User: The target is a phosphoesterase from Actinomycetes.

Target sequence: MACQWKFGYQDADGVEVWNGPWTYDDESAVDTWDAGLAAALREGRDWLPALGNSDAHSAPQVVGAPHNVVLADDLSRTAILAGLRAGRTWLAESASVQLEFTATGHGRRAGIGERLTVPADAPVDVTLTVAGVPNGTVRLITDEGQLHQESLPADGSGTVVWRTTASLAAYVRAEVRHPRPDGTPGKGNAMGPDLPWGPMAALTNPIVLHAS

Starting minibinder: DSIRSEEDLEDLAEALTEIIQAIFGSYNATFEVRVPGSDESVTVSVSRDEPPPKDDDSLELLYQLQIKRDDDS

Folding the sequences together gives this model.
Amino acid sequence: MACQWKFGYQDADGVEVWNGPWTYDDESAVDTWDAGLAAALREGRDWLPALGNSDAHSAPQVVGAPHNVVLADDLSRTAILAGLRAGRTWLAESASVQLEFTATGHGRRAGIGERLTVPADAPVDVTLTVAGVPNGTVRLITDEGQLHQESLPADGSGTVVWRTTASLAAYVRAEVRHPRPDGTPGKGNAMGPDLPWGPMAALTNPIVLHAS
Amino acid sequence: DSIRSEEDLEDLAEALTEIIQAIFGSYNATFEVRVPGSDESVTVSVSRDEPPPKDDDSLELLYQLQIKRDDDS
């Protein structure tokens, strides 16, 4: 289930896609959010940022798991709210998970929630640096679905570089997944799909790729 | 750096509380704010221990604000 939210007079709402420990309901919320994101960005419309909520108000829930990492131009109220409204936000399972995510091309650079404007066929390098997710899986997801997947090493740190163009992808977002709990490929069960990865460790809002 | 006073923290808390009130049917959210290229960060948690009062004008008094800089803890 996805929850939406709204800032005052501004024209952007957000979607709560991750509430408390990761479950199948959060998988469904991300799927719904992702469909809306793809539709909006293919059409060049405003899109809805994803947000996380620990929902901790009593034991055994943990405050700050997950939490929102907001990228701001400086540590001022105005810049922080601008970052949040712009979707310069990624969701972390815990403080142990660290991530940097950028796209570069045509002498330009954009991060999470930002827009990279380049000629349609100019090469764009999408770089994700991750720490804290041993044997994790990086997924790079576009309006055409997942176009890249890469494993992290046992120490949980790695850098993934993937090349695309603004004509091939209207945006790119990243997920970092834990390995499956039992570590083996499984079959689907009655309660949910058979996924080749485990729970979410990190999820980013998109970097928008705009063809000039 | 720019959040230096109690007033700055209260202004931020008010803005984040509006976000929480408008959208979450829940009791807390945590925001870690980073400036790209800087080691500094601020963590703001907004939480509520009880359901809001019937008249929600006092909701800000129920939210708990915790702000932490990287070098403070």
């Amino acid at each position: 289930m996805a929850c939406q939210w709204k800032f005052g007079y501004q024209d952007a709402d957000g979607v709560e896609v991750w509430n408390g420990p990761w479950t199948y309901d959060d998988e469904s919320a991300v799927d719904t959010w992702d469909a809306g994101l793809a539709a909006a960005l293919r059409e060049g419309r405003d899109w809805l940022p994803a947000l996380g909520n620990s929902d901790a108000h009593s034991a055994p829930q943990v405050v700050g798991a997950p939490h929102n990492v907001v990228l701001a131009d400086d540590l001022s109220r105005t810049a922080i709210l601008a970052g949040l409204r712009a979707g310069r936000t990624w969701l972390a399972e815990s403080a142990s998970v660290q991530l940097e995510f950028t796209a570069t091309g045509h002498g330009r650079r954009a991060g999470i929630g930002e827009r990279l404007t380049v000629p349609a066929d100019a090469p764009v390098d999408v770089t994700l640096t991750v720490a804290g997710v041993p044997n994790g899986t990086v997924r790079l997801i576009t309006d055409e679905g997942q176009l890249h997947q890469e494993s992290l090493p046992a120490d949980g740190s790695g850098t993934v570089v993937w090349r695309t163009t603004a004509s091939l992808a209207a945006y790119v977002r990243a997920e970092v997944r834990h390995p499956r709990p039992d570590g083996t490929p499984g079959k689907g069960n009655a309660m949910g799909p058979d996924l080749p990865w485990g729970p979410m460790a990190a999820l980013t809002n998109p970097i928008v790729l705009h063809a000039s | 750096d720019s959040i230096r006073s109690e007033e700055d923290l209260e202004d931020l808390a008010e803005a984040l509380t509006e976000i929480i009130q408008a959208i979450f049917g829940s009791y807390n959210a945590t925001f870690e704010v980073r400036v790209p290229g800087s080691d500094e960060s601020v963590t703001v948690s907004v939480s509520r221990d009880e359901p809001p009062p019937k008249d929600d004008d006092s909701l800000e008094l129920l939210y708990q604000l915790q702000i932490k800089r990287d070098d403070d803890s």

Advisor: All structures and effects on binding here are computed, not measured, with each outcome reflecting how a structure prediction model scores the interface.

User: Round 1 makes L12D and Y27Q in the binder. Helix residue L12 rests against target I80, while Y27, in a loop, has no consistent contact. What happens?

Advisor: The variant is inferior to the start by the score. D12 only grazes target R77, T78 and L81, and Q27 finds no steady partner. The binder shifts, and its N28 loses target A56. A carboxylate probably suits the nonpolar I80 poorly, though Y27Q may contribute.

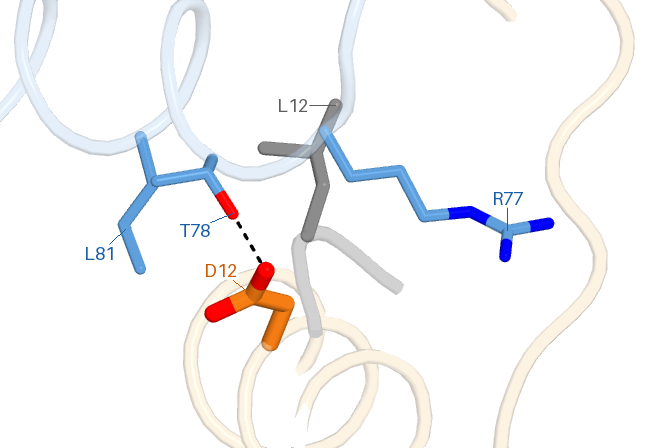
L12D near target R77, T78 and L81, with the old binder laid onto the new pose (old side chain gray, new orange, target residues blue). Dashes in these pictures mark polar contacts in a single prediction; the text counts only contacts that most of the models share.

User: Round 2 is I23F, at a helix position that just brushes target W5.

Advisor: The score is essentially level, so the start remains the incumbent. F23 lies against target D13, whose charged side chain likely offers an aromatic ring little.

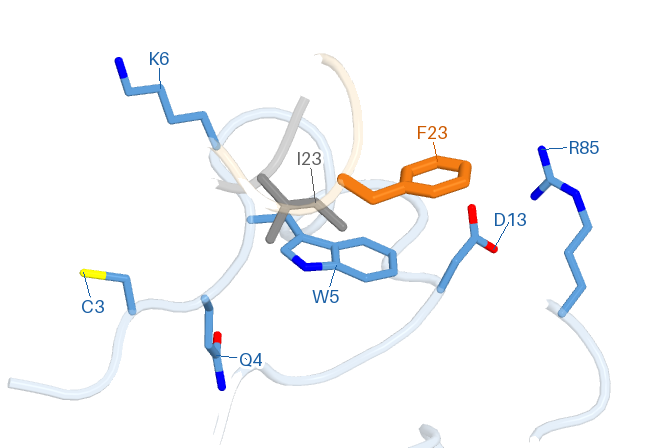
I23F with target W5, D13 and R85.

User: Round 3 pairs I23L with I3L. The binder's I3 sits in a loop, packing against target L75 and hydrogen bonding to it backbone to backbone.

Advisor: It is another tie, and neither edit is kept. L3 still touches target L75 but lacks the hydrogen bond, while L23 reaches target L51. A loss and a gain may cancel.

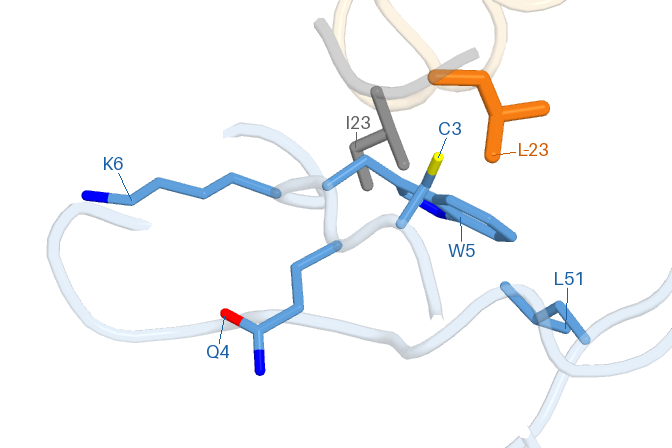
I23L with target W5 and L51.

User: Round 4 combines L12M, at the contact with target I80, and R34F. On the binder's first strand, R34 lies against target V69, pairs its backbone with V70 and A72, and hydrogen bonds to Q98.

Advisor: By the score this is inferior, and the binder has no reliable placement. Phenylalanine cannot reproduce arginine's hydrogen bond to target Q98, which may matter, but the flexible methionine could also be responsible.

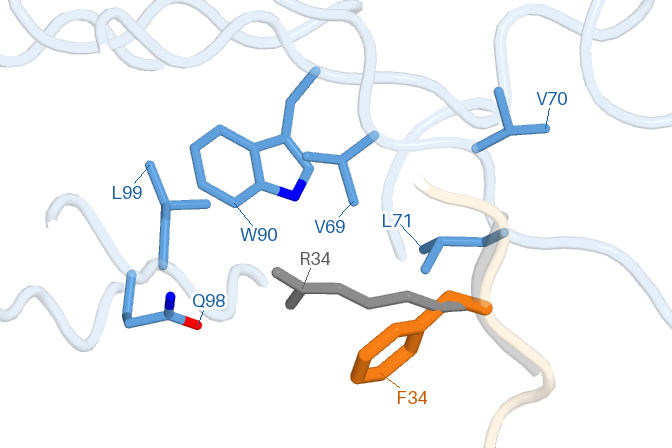
R34F with target V69, V70 and Q98.

User: What about R34L with V35M in round 5? V35, in the loop after that strand, nestles against target D73, D74 and L75.

Advisor: The pair scores as inferior, again with an uncertain pose. Leucine also lacks a polar tip for target Q98, and methionine may be too long for valine's place. Their effects cannot be separated.

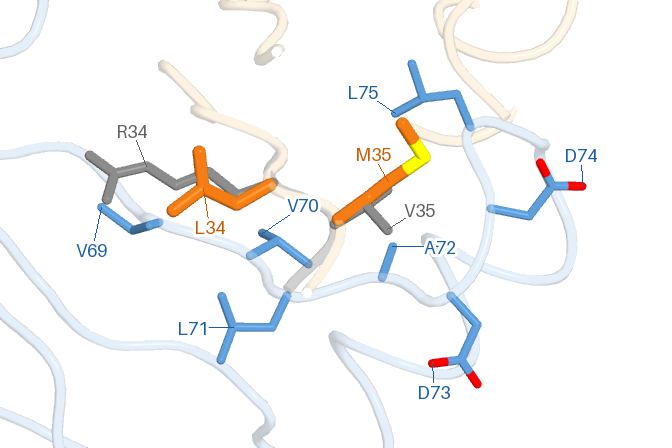
R34L and V35M along target V69 to L75.

User: Round 6 tries Y27T and A29N. Y27 has no regular partner, and A29, on the first strand, skims target G52 and N53.

Advisor: The result is inferior by the score. N29 hydrogen bonds to the backbone of target G52 and packs against N53, while T27 lightly touches N53, D55 and H57. However, binder T30 loses a hydrogen bond to target N68, so the new contacts may come at the expense of the strand's fit.

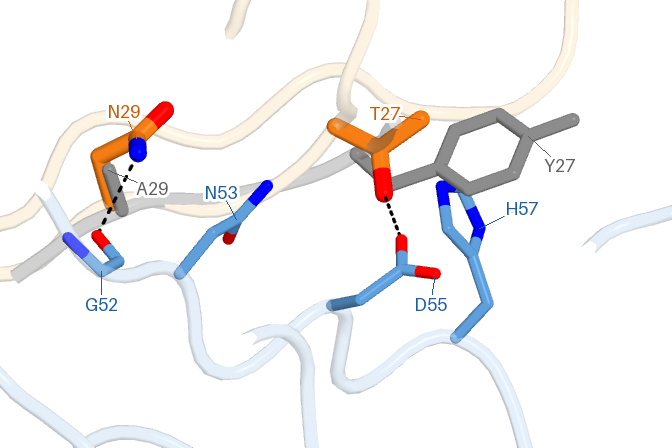
A29N and Y27T with target G52, N53, D55 and H57.

User: Round 7 shortens helix residues with L16V and I19V. L16 grazes target L84, and I19 packs against it.

Advisor: The score rates this inferior. V16 still grazes target L84, V19 contacts L81 instead, and binder E32 loses its hydrogen bond to target H67. Valine is smaller and favors helices less, so the helix may sit less well.

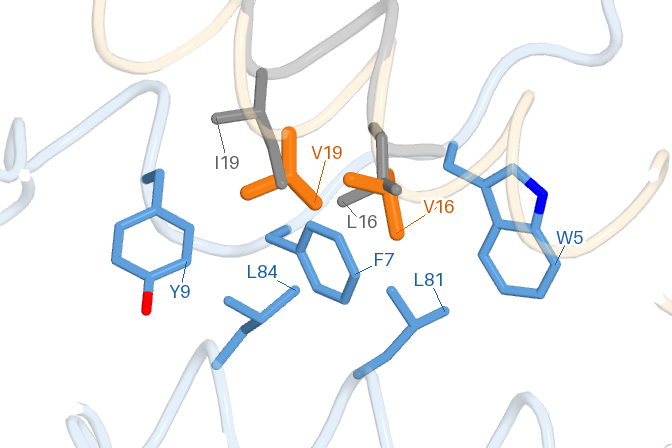
I19V and L16V with target L81 and L84.

User: Round 8 is I23V plus A29R. The old residues make only light contact, I23 with target W5 and A29 with target G52 and N53.

Advisor: This is inferior by the score, with no dependable pose. Arginine may be too bulky where alanine fits beside the target loop, although I23V is not ruled out.

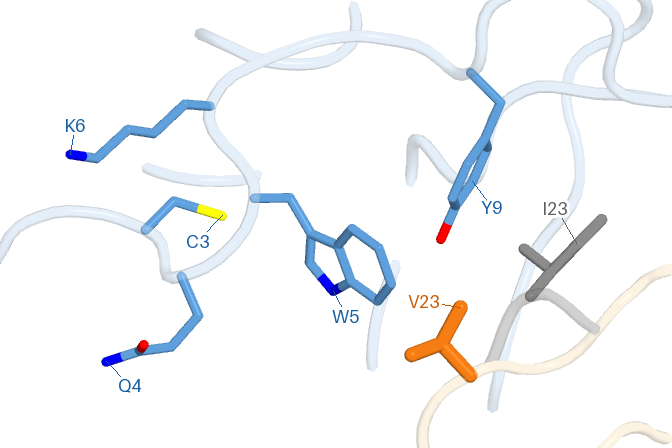
I23V with target C3 to K6 and Y9.

User: Round 9 repeats A29R, now with V33A. V33 sits on the first strand against target L75 and I80.

Advisor: By the score it is far inferior, and the placement is again unresolved. The steeper fall than in round 8 suggests that alanine leaves a gap against those nonpolar target residues, though neither edit is tested alone.

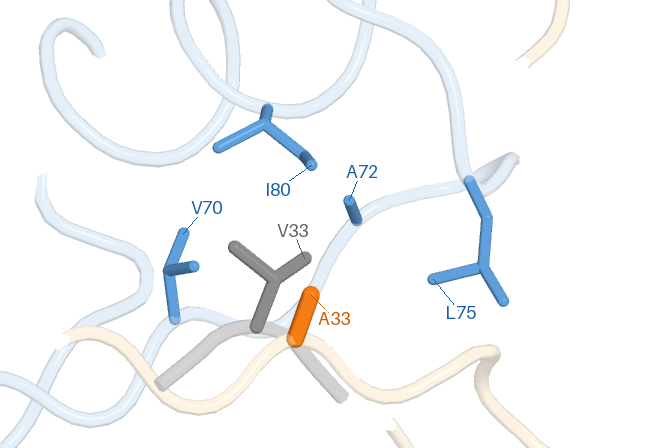
V33A with target V70, A72, L75 and I80.

User: Round 10 brings L16A and V42T. L16 is at the fringe of target L84, and V42, on the second strand, leans on target L75.

Advisor: The design comes out inferior by the score, without a trustworthy pose. Threonine puts a hydroxyl where a methyl faced leucine, and alanine may remove packing that supports the binder's helix. Either could explain it.

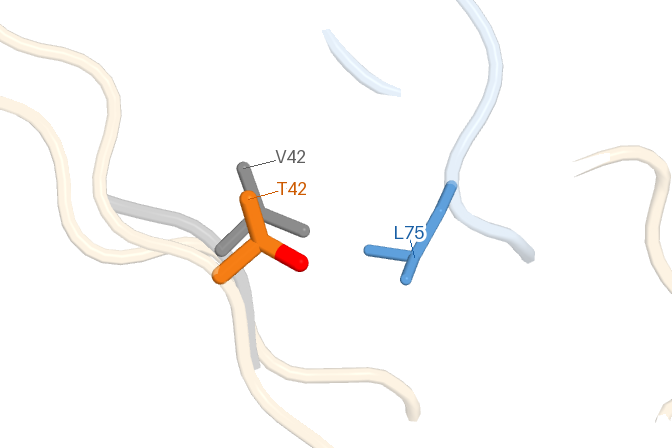
V42T beside target L75.

User: In round 11, the edits are F31R and V33L. Strand residue F31 covers target N68, V70 and L84, while V33 meets target L75 and I80.

Advisor: The score places this far below the incumbent, and no convincing pose emerges. Burying arginine's charge against target V70 and L84 is probably costly, and leucine may fit the strand less well than the beta-branched valine.

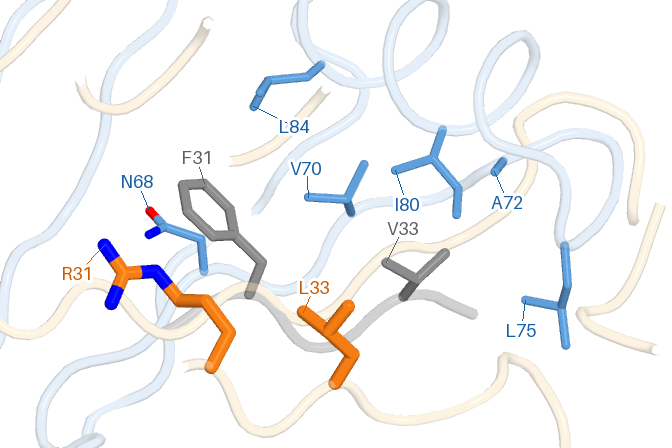
V33L and F31R near target V70, L75, I80 and L84, with the variant laid onto the earlier design's pose.

User: Round 12 makes I23T and N28Q. I23 brushes target W5, and loop residue N28 touches target D55 and A56, hydrogen bonding to the latter's backbone.

Advisor: This is superior by the score and becomes the incumbent, with both edits. T23 packs against target G14. Q28 hydrogen bonds to target S54 and the backbones of D55 and G64, and packs against D55, A56 and V63. Binder Y27 and A29 also engage target D55 and N53, respectively. Glutamine's extra reach plausibly suits these polar loops, but the credit may be shared.

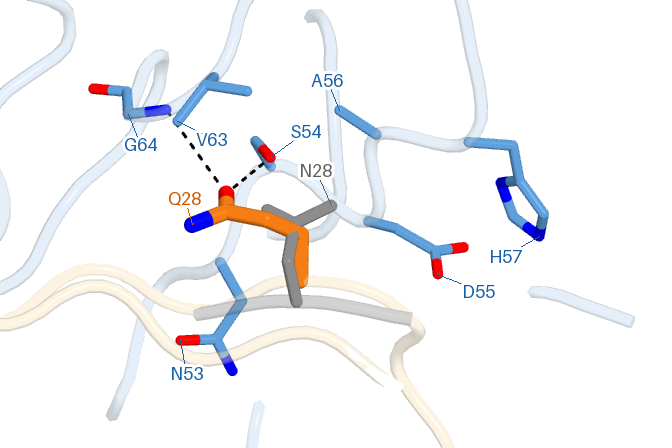
N28Q with target S54, D55, A56, V63 and G64.

User: Round 13 is I19E alone. In the incumbent, I19 only skirts target D13, L81, L84 and R85.

Advisor: Superior by the score, it is carried forward. E19 forms a salt bridge with target R85 and packs against L81, L84 and R85. Glutamate seems suited to this edge, with its methylenes beside the leucines and its charge beside arginine. The pose shifts: binder D1 gains hydrogen bonds to target R77 and T78, and binder I20 meets target L51, while Y27 and Q28 give up some loop contacts.

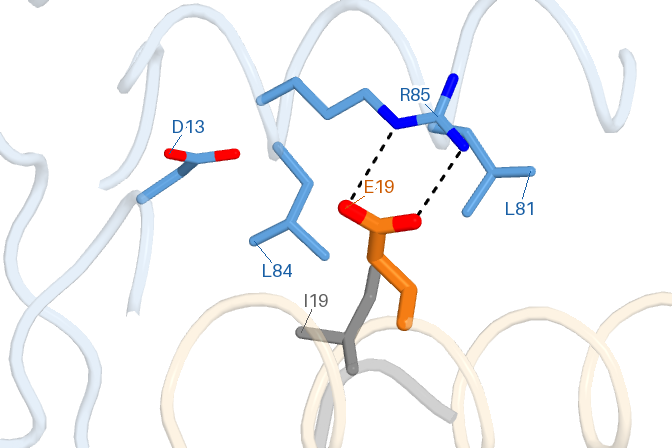
I19E with target D13, L81, L84 and R85.

User: Round 14 couples D1H with L16A. The N-terminal D1 now hydrogen bonds to target S76, R77 and T78, and L16 lightly touches target I80, L81 and L84.

Advisor: The variant is far inferior by the score, and its pose is unreliable. Histidine may not replace aspartate as a hydrogen bond acceptor there. L16A also appears in round 10, so lost helix packing is equally plausible.

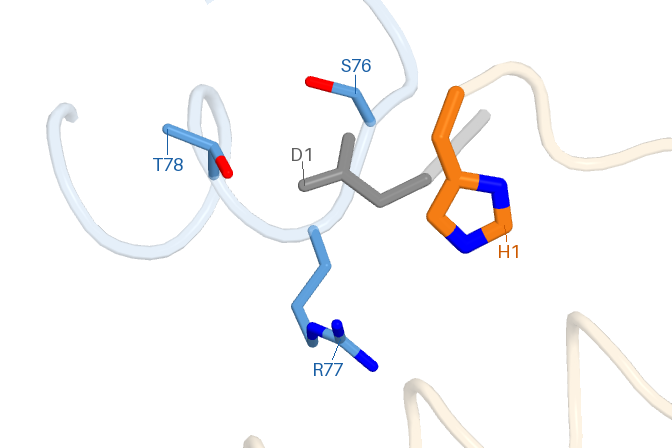
D1H near target S76, R77 and T78, with the variant laid onto the earlier design's pose.

User: Round 15 tries E19R and R34V. E19 has the salt bridge to target R85, and R34 has its strand pairing and the hydrogen bond to target Q98.

Advisor: The score marks it as far inferior. R19 bridges to target D13 but sits close to the like-charged R85. V34 retains the backbone pairing and touches target L71, losing V69 and Q98. The pose moves, and binder L12, I20 and T23 lose contacts. Charge repulsion and the missing hydrogen bond may both contribute.

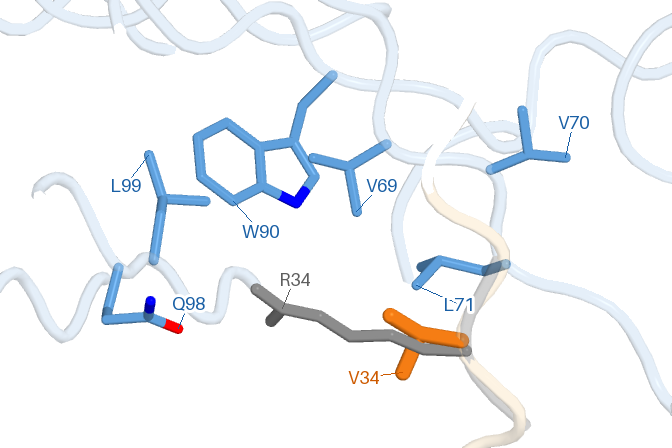
R34V with target V69, V70, L71 and Q98.

User: Round 16 is S2Q, in the N-terminal loop, where serine grazes target L75 and S76.

Advisor: The score is about unchanged, and the incumbent stays. Q2 only brushes target D74, L75 and S76, so this side chain probably contributes little.

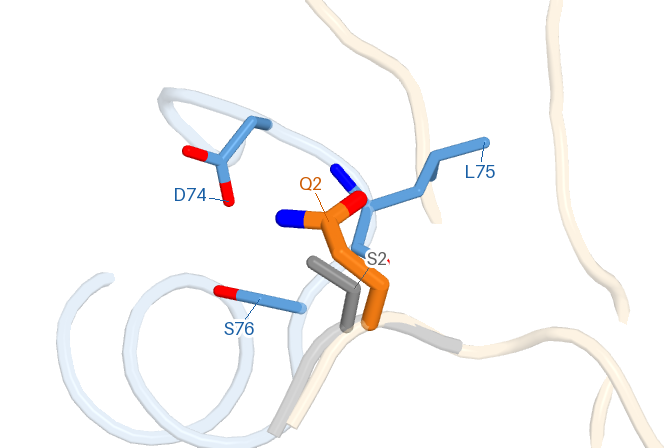
S2Q with target D74, L75 and S76.

User: Round 17 makes V42I and P52T. V42 rests on target L75, and loop residue P52 has no lasting target contact.

Advisor: The pair proves superior by the score, and both edits join the incumbent. I42 still packs against target L75, perhaps more fully with its extra carbon. T52 has no steady contact either, so the contacts do not settle which edit helps.

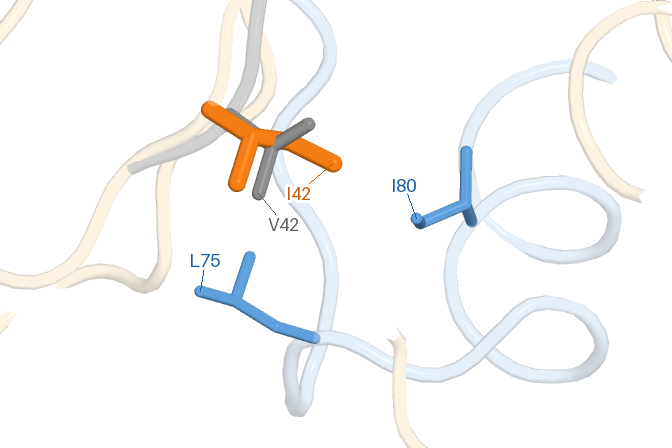
V42I with target L75 and I80.

User: Round 18 is I3L by itself. I3 now pairs its backbone with target L75 and packs against S76 and R77.

Advisor: It is far inferior by the score. L3 touches target L75 and S76 but loses the backbone hydrogen bond. Binder D1 loses its backbone bond to target R77, and binder A15 and E19 lose packing with target L81 and R85, respectively. Round 3 tolerates I3L alongside I23L, so isoleucine's shape may matter more once the N-terminus is anchored in the shifted pose.

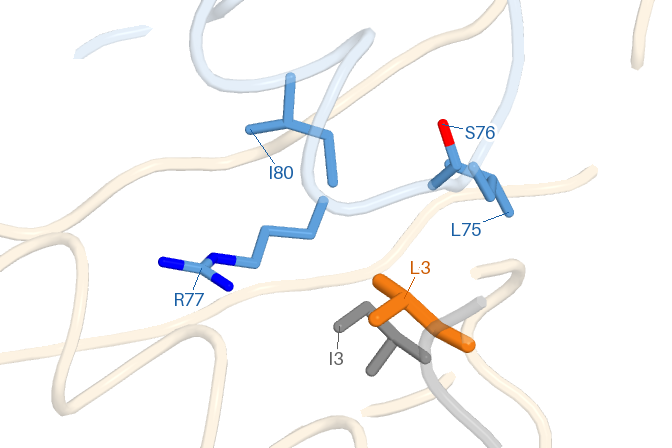
I3L with target L75, S76, R77 and I80.

User: Which design is best overall?

Advisor: The round 17 design, carrying I19E, I23T, N28Q, V42I and P52T, is far superior to the start by the score, with a confidently predicted interface.

Final sequence: DSIRSEEDLEDLAEALTEEIQATFGSYQATFEVRVPGSDESITVSVSRDEPTPKDDDSLELLYQLQIKRDDDS

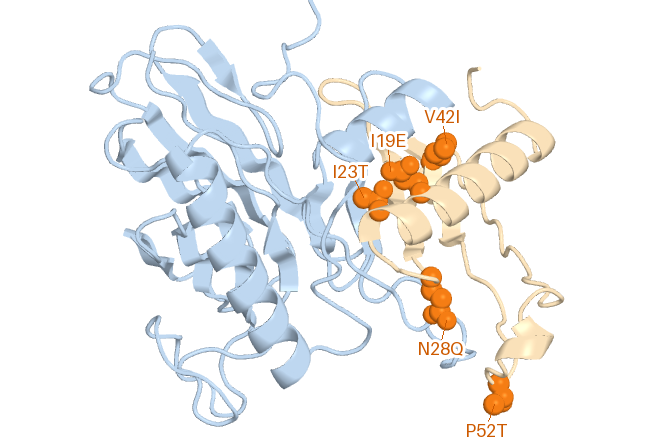
The final complex, with the target pale blue, the binder pale orange and side chains that differ from the start as orange spheres.

User: What does this target want from a binder?

Advisor: The predictions favor a binder strand, T30 to R34, paired with target N68, V70 and A72, with E32 and R34 hydrogen bonding to target H67 and Q98. Around it, nonpolar binder residues L12, A15, I20, F24, F31, V33, V35 and I42 cover target L51, V70, L75, I80, L81 and L84.

At the edges, they favor binder E19 opposite target R85, and D1 and I3 against target L75 to T78. Binder T23 and Q28 appear to suit the target loops around G14 and D55.

The clearest edit to avoid is I3L once the N-terminus is anchored. Paired edits also argue, less directly, against charge at binder positions 12 and 31, arginine at 19, larger residues at 29, smaller ones at 16, resizing V33, a polar residue at 42 and nonpolar replacements for R34.